The target is a DUF6036 domain-containing protein from Listeriaceae.

Target sequence: MILDQDVDFLTIILEELNAEMAENNVYADVILIGGLLGKYLLKDEFRETIDIDFMVKEVVNDSSFRKVLAKFYIDEVTVIEIPPPEEIKFAETLRFSNLNVHIPTIEYFALSKLFSTRQKDEEDLKETGILKHSNIPELVNMIDDYKDYVLNPNNKDYNFHNFDDYLQIHGI

Starting binder: SERERKKEKFIVLLALKKVFRLAAMASGMEEEYERYMEEGGYEEMRRALDGMSLEELERLRKKLSSKISELEEFLAQ

In silico complex, binder last:
Amino acid sequence: MILDQDVDFLTIILEELNAEMAENNVYADVILIGGLLGKYLLKDEFRETIDIDFMVKEVVNDSSFRKVLAKFYIDEVTVIEIPPPEEIKFAETLRFSNLNVHIPTIEYFALSKLFSTRQKDEEDLKETGILKHSNIPELVNMIDDYKDYVLNPNNKDYNFHNFDDYLQIHGI
Amino acid sequence: SERERKKEKFIVLLALKKVFRLAAMASGMEEEYERYMEEGGYEEMRRALDGMSLEELERLRKKLSSKISELEEFLAQ
Repeated sequence: MILDQDVDFLTIILEELNAEMAENNVYADVILIGGLLGKYLLKDEFRETIDIDFMVKEVVNDSSFRKVLAKFYIDEVTVIEIPPPEEIKFAETLRFSNLNVHIPTIEYFALSKLFSTRQKDEEDLKETGILKHSNIPELVNMIDDYKDYVLNPNNKDYNFHNFDDYLQIHGI
Repeated sequence: SERERKKEKFIVLLALKKVFRLAAMASGMEEEYERYMEEGGYEEMRRALDGMSLEELERLRKKLSSKISELEEFLAQ
């Protein structure tokens, strides 16, 4: 059986991270974001990546947690503004003895890229399976709702202004 | 074992990525780093490590860890 190397990468790193956390009496509750979230949700319909990014919901023994992350060369991740972490719905939670890794739904993953101004996030919306796997009516409502969270929603650089174009590219 | 080699390869890959990023920060070339990573740099790094033994990966990790410490100290000045 041929396994997706990026998913195998995530699994091995999470197991080793958890083992090191247990050894140092560290406990953390985190949300997977970024490139490896995309690979986990979409497999071969997402690009190859080694980006491991977390938002931290809770941590016990924060100073030791930072040292553990450093052993794995993982940088701490800043909280993304949209969607707020407390509003993210999870498709799954990967539970270990000292680590819980929450996996957002594909719609929340898409939303984070729609409320980005970065070209890399636009390329993901256009070239990967994100929108093909999303509940489009739900995503439309989420875009409308989250526009109220942004100070300047008319900023033309936000990717959500091109949402209809992205749908057209995918034949949706 | 092959599992141990695979684990070390993945950790070395993360360390190598961090060295490239820190070096780019030290020279003001963050945009060039991001472009390199998007244009196949990740695959290049992965392929470079695929042929390495566990012992070679362990030696490389030590070198990368030293380089990371050096770059972080430089950037903190």

Nothing here is measured in an experiment: all structures and effects on binding are computed predictions.

## Positions 3, 10, 15 and 42

How does R3M+F10E+A15I+Y42I compare with the starting binder, our first reference? The calculation disfavors it. In the binder's first helix, Met3 gives up the salt bridge to target Glu15, and Glu10 sets a charge against target Phe9 and Ile12 while losing Ile13. Binder Ile15 still touches target Tyr73. In the third helix, Ile42 keeps the packing on target residues 48 to 50 but cannot hydrogen-bond to Asp6. A charge on a hydrophobic patch is a plausible cost, though no mutation is tested alone.

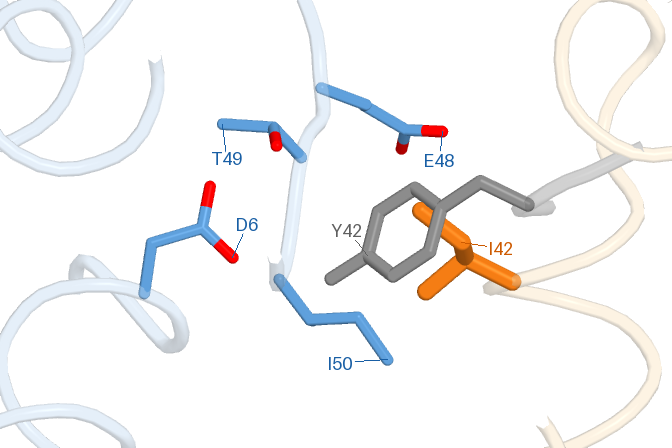
Y42I, with the old side chain in gray, the new one in orange, and target Asp6, Glu48, Thr49 and Ile50 in blue. In every panel, a dashed line is a polar contact in that particular model; a bond that most other predictions lack is treated as absent in the text.

## Positions 7 and 14

What happens with K7Y+L14N? This variant is inferior by the score. Binder Leu14 lies against target Phe9, Ile13, Ile52 and Tyr73. The polar Asn14 keeps only Tyr73 and adds a hydrogen bond to the backbone of Phe72, probably poor compensation. Binder Tyr7 loses the salt bridge to target Glu16 and the contact with Ile12, and the binder shifts position.

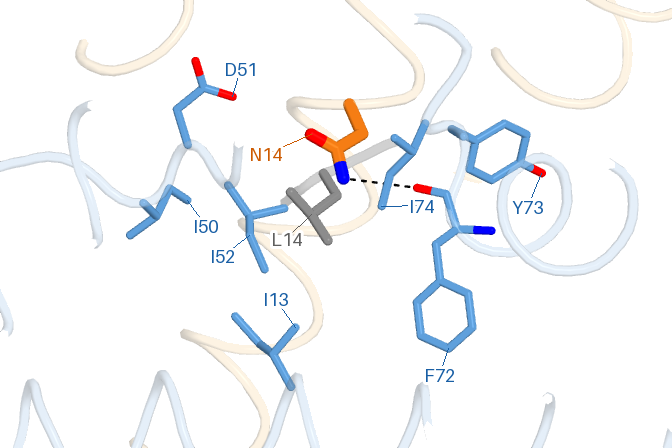
L14N with target Ile13, Ile52, Phe72 and Tyr73.

## Position 46

What does R46D do on its own? The predicted effect is positive, and the variant becomes the reference. Arg46, in the binder's third helix, hydrogen-bonds to target Gln5 and forms salt bridges with Asp6 and Glu48, whereas Asp46 has no lasting partner. The contacts do not explain the gain, a reminder that modelled salt bridges need not be assets.

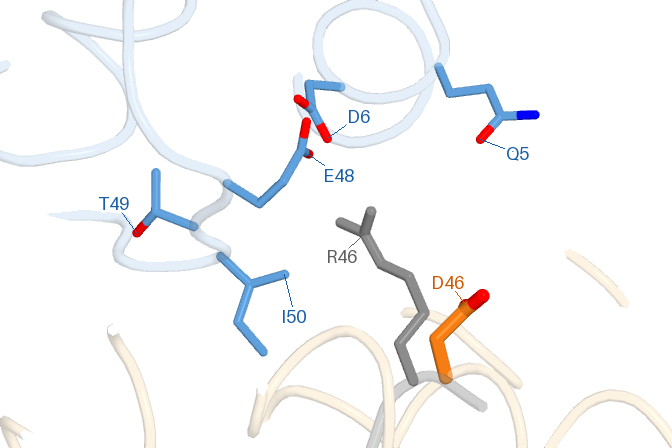
R46D with target Gln5, Asp6 and Glu48.

## Positions 6 and 18

Does K6I+K18R make a difference? The score is essentially unchanged, so the reference stays. Binder Ile6 loses the salt bridge to target Asp8 and only grazes Ile12. Binder Arg18 does what lysine does, lying on target Tyr73 and pairing with Asp75, and adds a hydrogen bond to the Tyr73 backbone. The two effects may be small, or they may cancel.

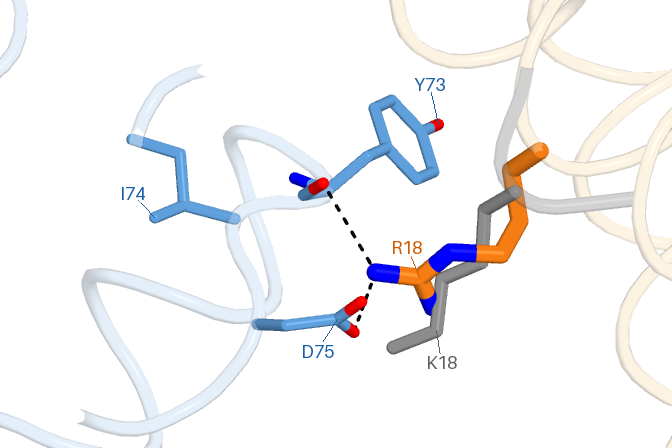
K18R with target Tyr73, Ile74 and Asp75.

## Position 42

How does Y42F fare? Its predicted effect is neutral, and it is not kept. In the current reference, binder Tyr42 rests on target Ile50, while Phe42 also reaches Ile2, Glu48 and Thr49. The hydroxyl appears dispensable, and the wider contact brings no clear reward.

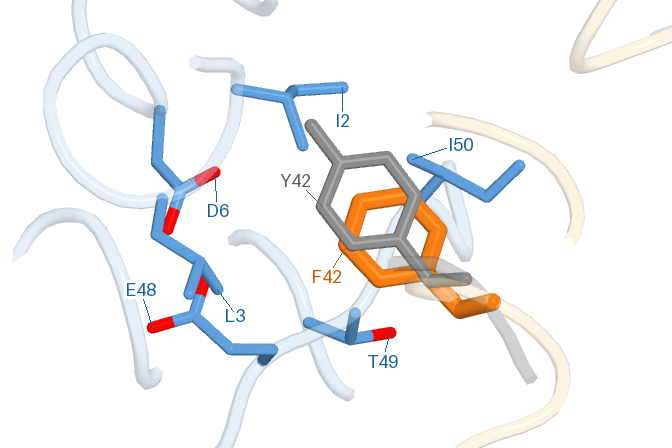
Y42F with target Ile2, Glu48, Thr49 and Ile50.

## Positions 15 and 38

What comes of A15G+E38R? The calculation favors the pair, and both mutations are carried forward. Glu38, in the binder's second helix, pairs with target Lys120 but sits near the like charge of Glu123. Arg38 instead forms salt bridges with target Glu123, Asp124 and Glu127, despite having Arg47 nearby. Binder Gly15 nearly loses touch with target Tyr73. Matching the acidic cluster is the likelier source of the gain, although neither mutation is isolated.

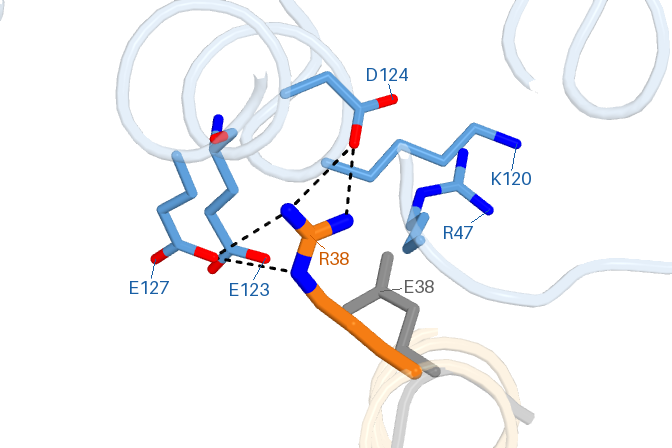
E38R with target Arg47, Lys120, Glu123, Asp124 and Glu127.

## Positions 6 and 65

And K6L+S65D? This variant is superior by the score and takes over as the reference. Binder Leu6 contacts target Ile12 as lysine does, but with a wholly nonpolar side chain. In the fourth helix, Asp65 retains serine's hydrogen bond to target Tyr73 and also packs against it, while binder Arg61 lets go of that tyrosine. Either mutation could be responsible.

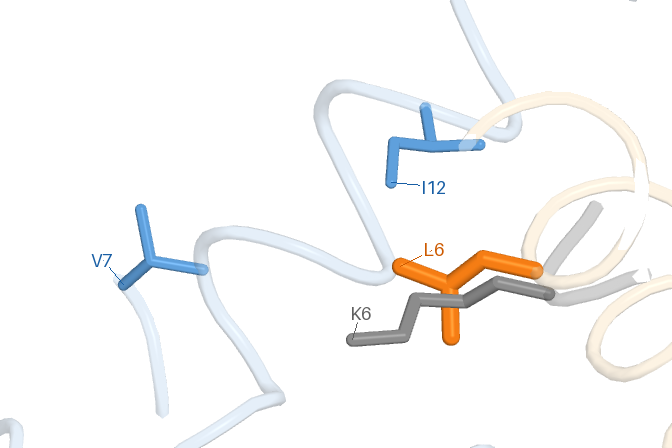
K6L with target Val7 and Ile12.

## Positions 7, 9, 18 and 68

Where does K7R+K9N+K18V+I68M lead? It is strongly disfavored by the calculation. Binder Val18 still touches target Tyr73 but cannot form lysine's salt bridge to Asp75. Elsewhere in the binder, Arg7 pairs with target Glu16, Asn9 brushes Met1, and Met68 stays on Tyr73. The binder moves, and its residues 6, 38 and 65 lose packing contacts. The missing charge at 18 is a reasonable suspect, but only one of several.

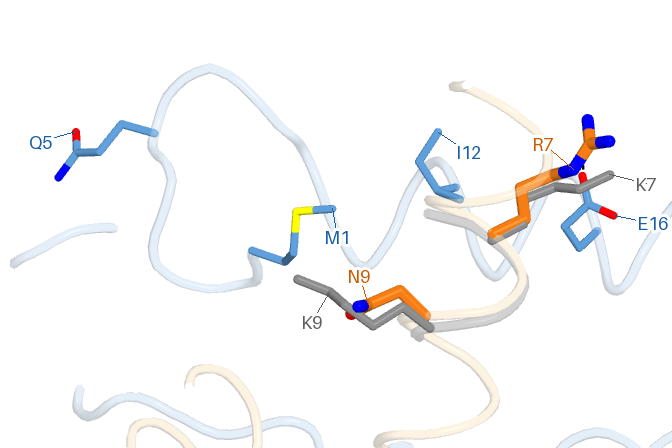
K7R and K9N with target Met1, Gln5, Ile12 and Glu16.

## Positions 3, 10, 14 and 38

What is the result of R3V+F10G+L14F+R38G? The predicted effect is strongly negative. With no side chain, binder Gly10 abandons target Ile12 and Ile13 and hardly meets Phe9. Binder Gly38 forfeits the acidic cluster, and Val3 loses target Ile12 and Glu15. Binder Phe14 keeps leucine's partners and adds target Ile50, so the losses elsewhere offer the simpler explanation. Glycine also tends to destabilize helices.

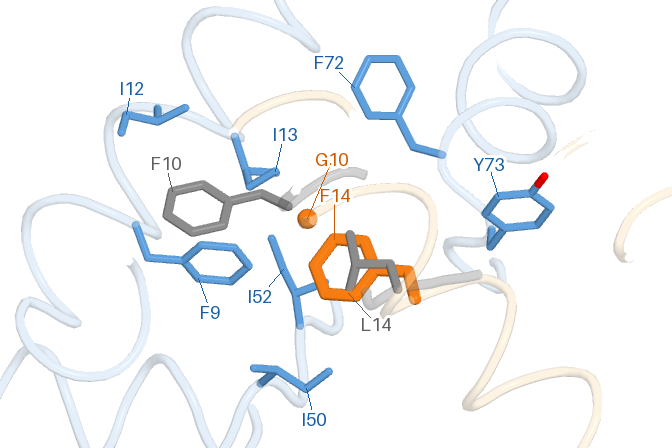
L14F and F10G with target Phe9, Ile12, Ile13, Ile50, Ile52 and Tyr73.

## Positions 8, 14, 38 and 42

How does the calculation treat E8K+L14M+R38E+Y42E? It disfavors this variant. Binder Glu38 loses the salt bridges to target Glu123 and Asp124, and binder Glu42 puts a negative charge beside target Asp51, where tyrosine offers a hydrogen bond. Binder Met14 keeps leucine's partners, and Lys8, like the glutamate before it, has no steady contact. Charge mismatch with an acidic surface seems the likeliest cause.

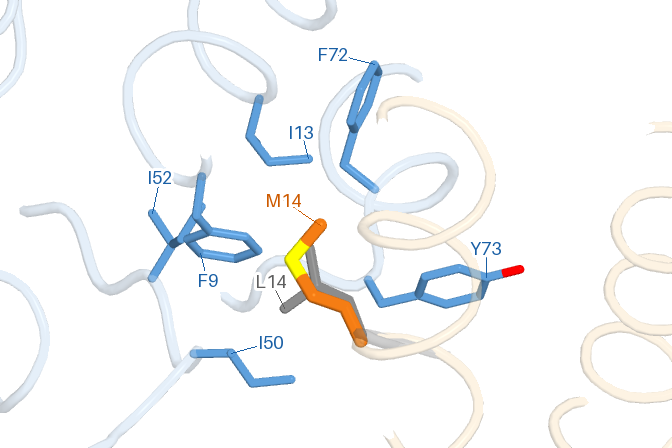
L14M with target Phe9, Ile13, Ile52 and Tyr73.

## Position 7

What does K7R do by itself? The score is about level, and lysine stays. Both binder side chains lie along target Ile12 and Glu16, and arginine adds a salt bridge to Glu16 without clear benefit. This suggests that the large loss in the earlier variant containing K7R involves its other mutations.

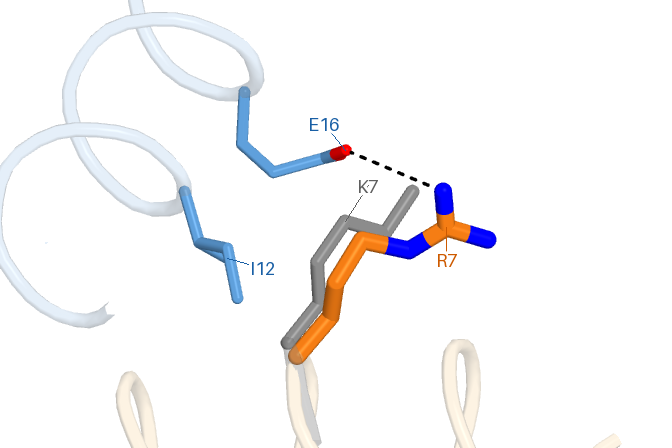
K7R with target Ile12 and Glu16.

## Positions 3, 42, 50 and 69

What follows from R3Y+Y42L+D50S+S69K? The predicted effect is positive, and all four mutations enter the reference. Binder Tyr3 stays on target Ile12 and replaces the salt bridge to Glu15 with a hydrogen bond. Binder Leu42 gives up the hydrogen bond to target Asp51 but extends its packing from Thr49 and Ile50 to Ile2 and Glu48. Phenylalanine reaches the same residues without a gain, so that alone is an incomplete explanation. Binder Ser50 and Lys69 make no steady contact, though they make the binder less negative, which might suit this acidic target.

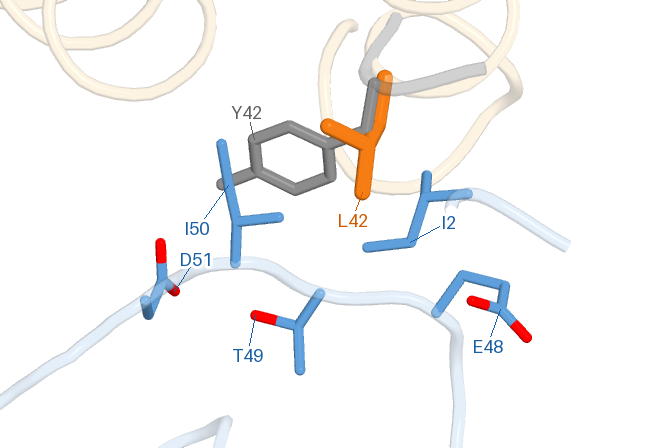
Y42L with target Ile2, Glu48, Thr49, Ile50 and Asp51.

## Positions 7, 17, 38 and 46

How does K7E+K17N+R38K+D46M compare? By the score, it is inferior. Binder Glu7 turns a salt bridge with target Glu16 into a meeting of like charges, and Asn17 trades the salt bridge to target Asp51 for a hydrogen bond. Binder Lys38 pairs only with target Glu123, whereas arginine's broad guanidinium group also engages Asp124 and Glu127. Binder Met46 touches target Ile2, as Asp46 does in this reference. Poorer charge pairing at several sites probably adds up.

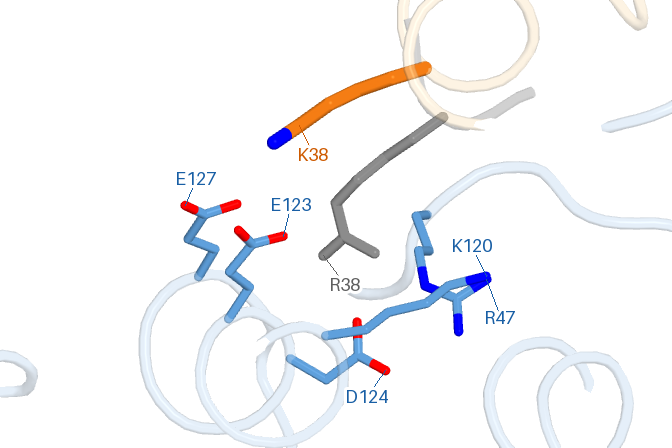
R38K with target Arg47, Glu123, Asp124 and Glu127.

## Positions 10 and 45

Does F10L+M45I change the picture? The calculation is indifferent, and the reference stands. Binder Leu10 holds target Phe9 and Ile12 but no longer reaches Ile13, while position 45 has no steady target contact with either residue. Set beside the glutamate and glycine variants, this suggests that position 10 needs hydrophobic bulk more than an aromatic ring.

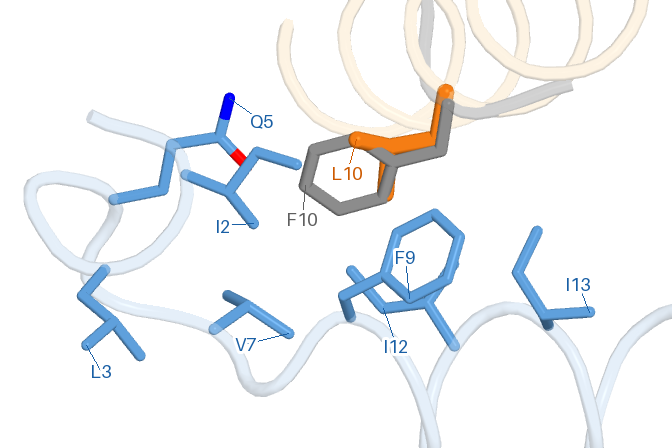
F10L with target Phe9, Ile12 and Ile13.

## Positions 14 and 46

What about L14M+D46R? The predicted effect is negative. Binder Met14 gains target Phe72 but loses Ile50 and Ile52. Binder Arg46 leaves target Ile2 and returns to Gln5 and Glu48, and binder Leu42 loses Ile2 as well. The outcome agrees with the earlier benefit of replacing Arg46, though methionine may share the cost.

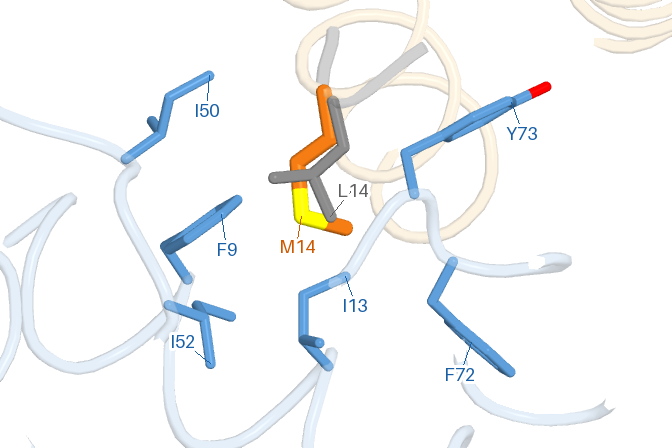
L14M with target Phe9, Ile13, Ile50, Ile52, Phe72 and Tyr73.

## Position 46 again

How does D46T turn out? Its predicted effect is negligible, so aspartate remains. Binder Thr46 touches target Ile2 just as Asp46 does. A negative charge therefore seems unnecessary here, and the gain from R46D may come mainly from removing arginine.

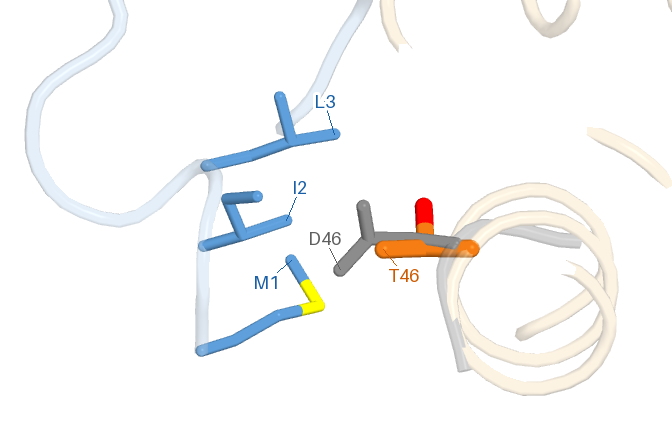
D46T with target Met1, Ile2 and Leu3.

## Positions 14 and 38

What does L14Y+R38M bring? The variant is far inferior by the score. Binder Tyr14 hydrogen-bonds to the backbone of target Ile50 and Ile52 but loses the packing on Phe9, Ile13, Ile50 and Tyr73. Uncharged binder Met38 rests on target Lys120, with none of arginine's salt bridges. The binder settles into a different position, plausibly because its hydrophobic and charged anchors are disturbed together.

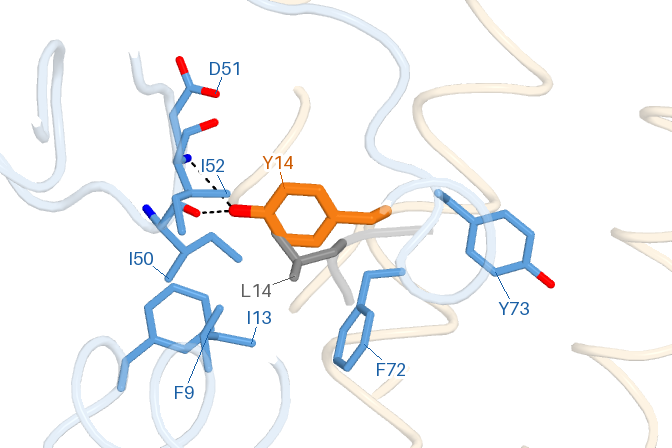
L14Y with target Phe9, Ile13, Ile50, Ile52 and Tyr73.

## What the predictions favor

The best design carries R3Y+K6L+A15G+E38R+Y42L+R46D+D50S+S65D+S69K. It is far superior to the start by the score, and its interface is predicted with confidence.

Final binder: SEYERLKEKFIVLLGLKKVFRLAAMASGMEEEYERYMREGGLEEMDRALSGMSLEELERLRKKLDSKIKELEEFLAQ

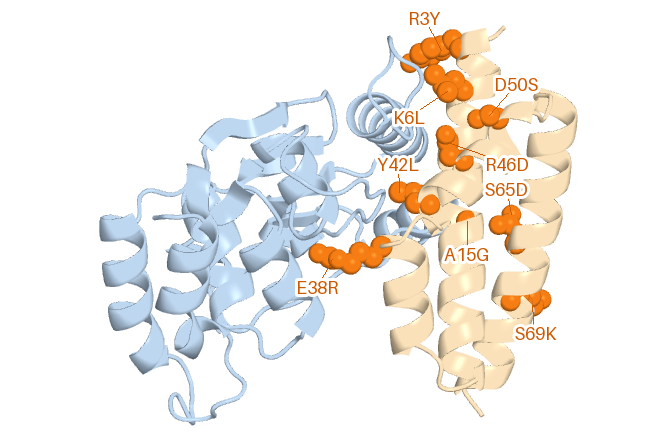
The final complex, with the target in pale blue, the binder in pale orange, and side chains that differ from the start as orange spheres.

The predictions favor a hydrophobic face on the binder's first helix, covering target Phe9, Ile12, Ile13, Ile50, Ile52 and Tyr73. Phenylalanine or leucine serves at binder position 10. Leucine is the best-supported choice at 14, where every replacement belongs to a disfavored variant, though always alongside other mutations. Binder Tyr3 and Leu6 extend this face, Leu42 covers the target loop at residues 48 to 50, and Asp65 and Ile68 meet target Tyr73.

Around that core, the calculations favor positive side chains facing the target's acids: binder Arg38 against Glu123, Asp124 and Glu127, Lys17 against Asp51, and lysine or arginine at 7 and 18 against Glu16 and Asp75. Binder position 46 is the exception, where a short aspartate or threonine is preferred to arginine despite its salt bridges.

The predictions argue against glutamate at binder positions 7, 38 and 42, glycine or a charge at 10, and polar groups at 14. These warnings rest on combined mutations, so they apply more firmly to the overall pattern than to any single residue.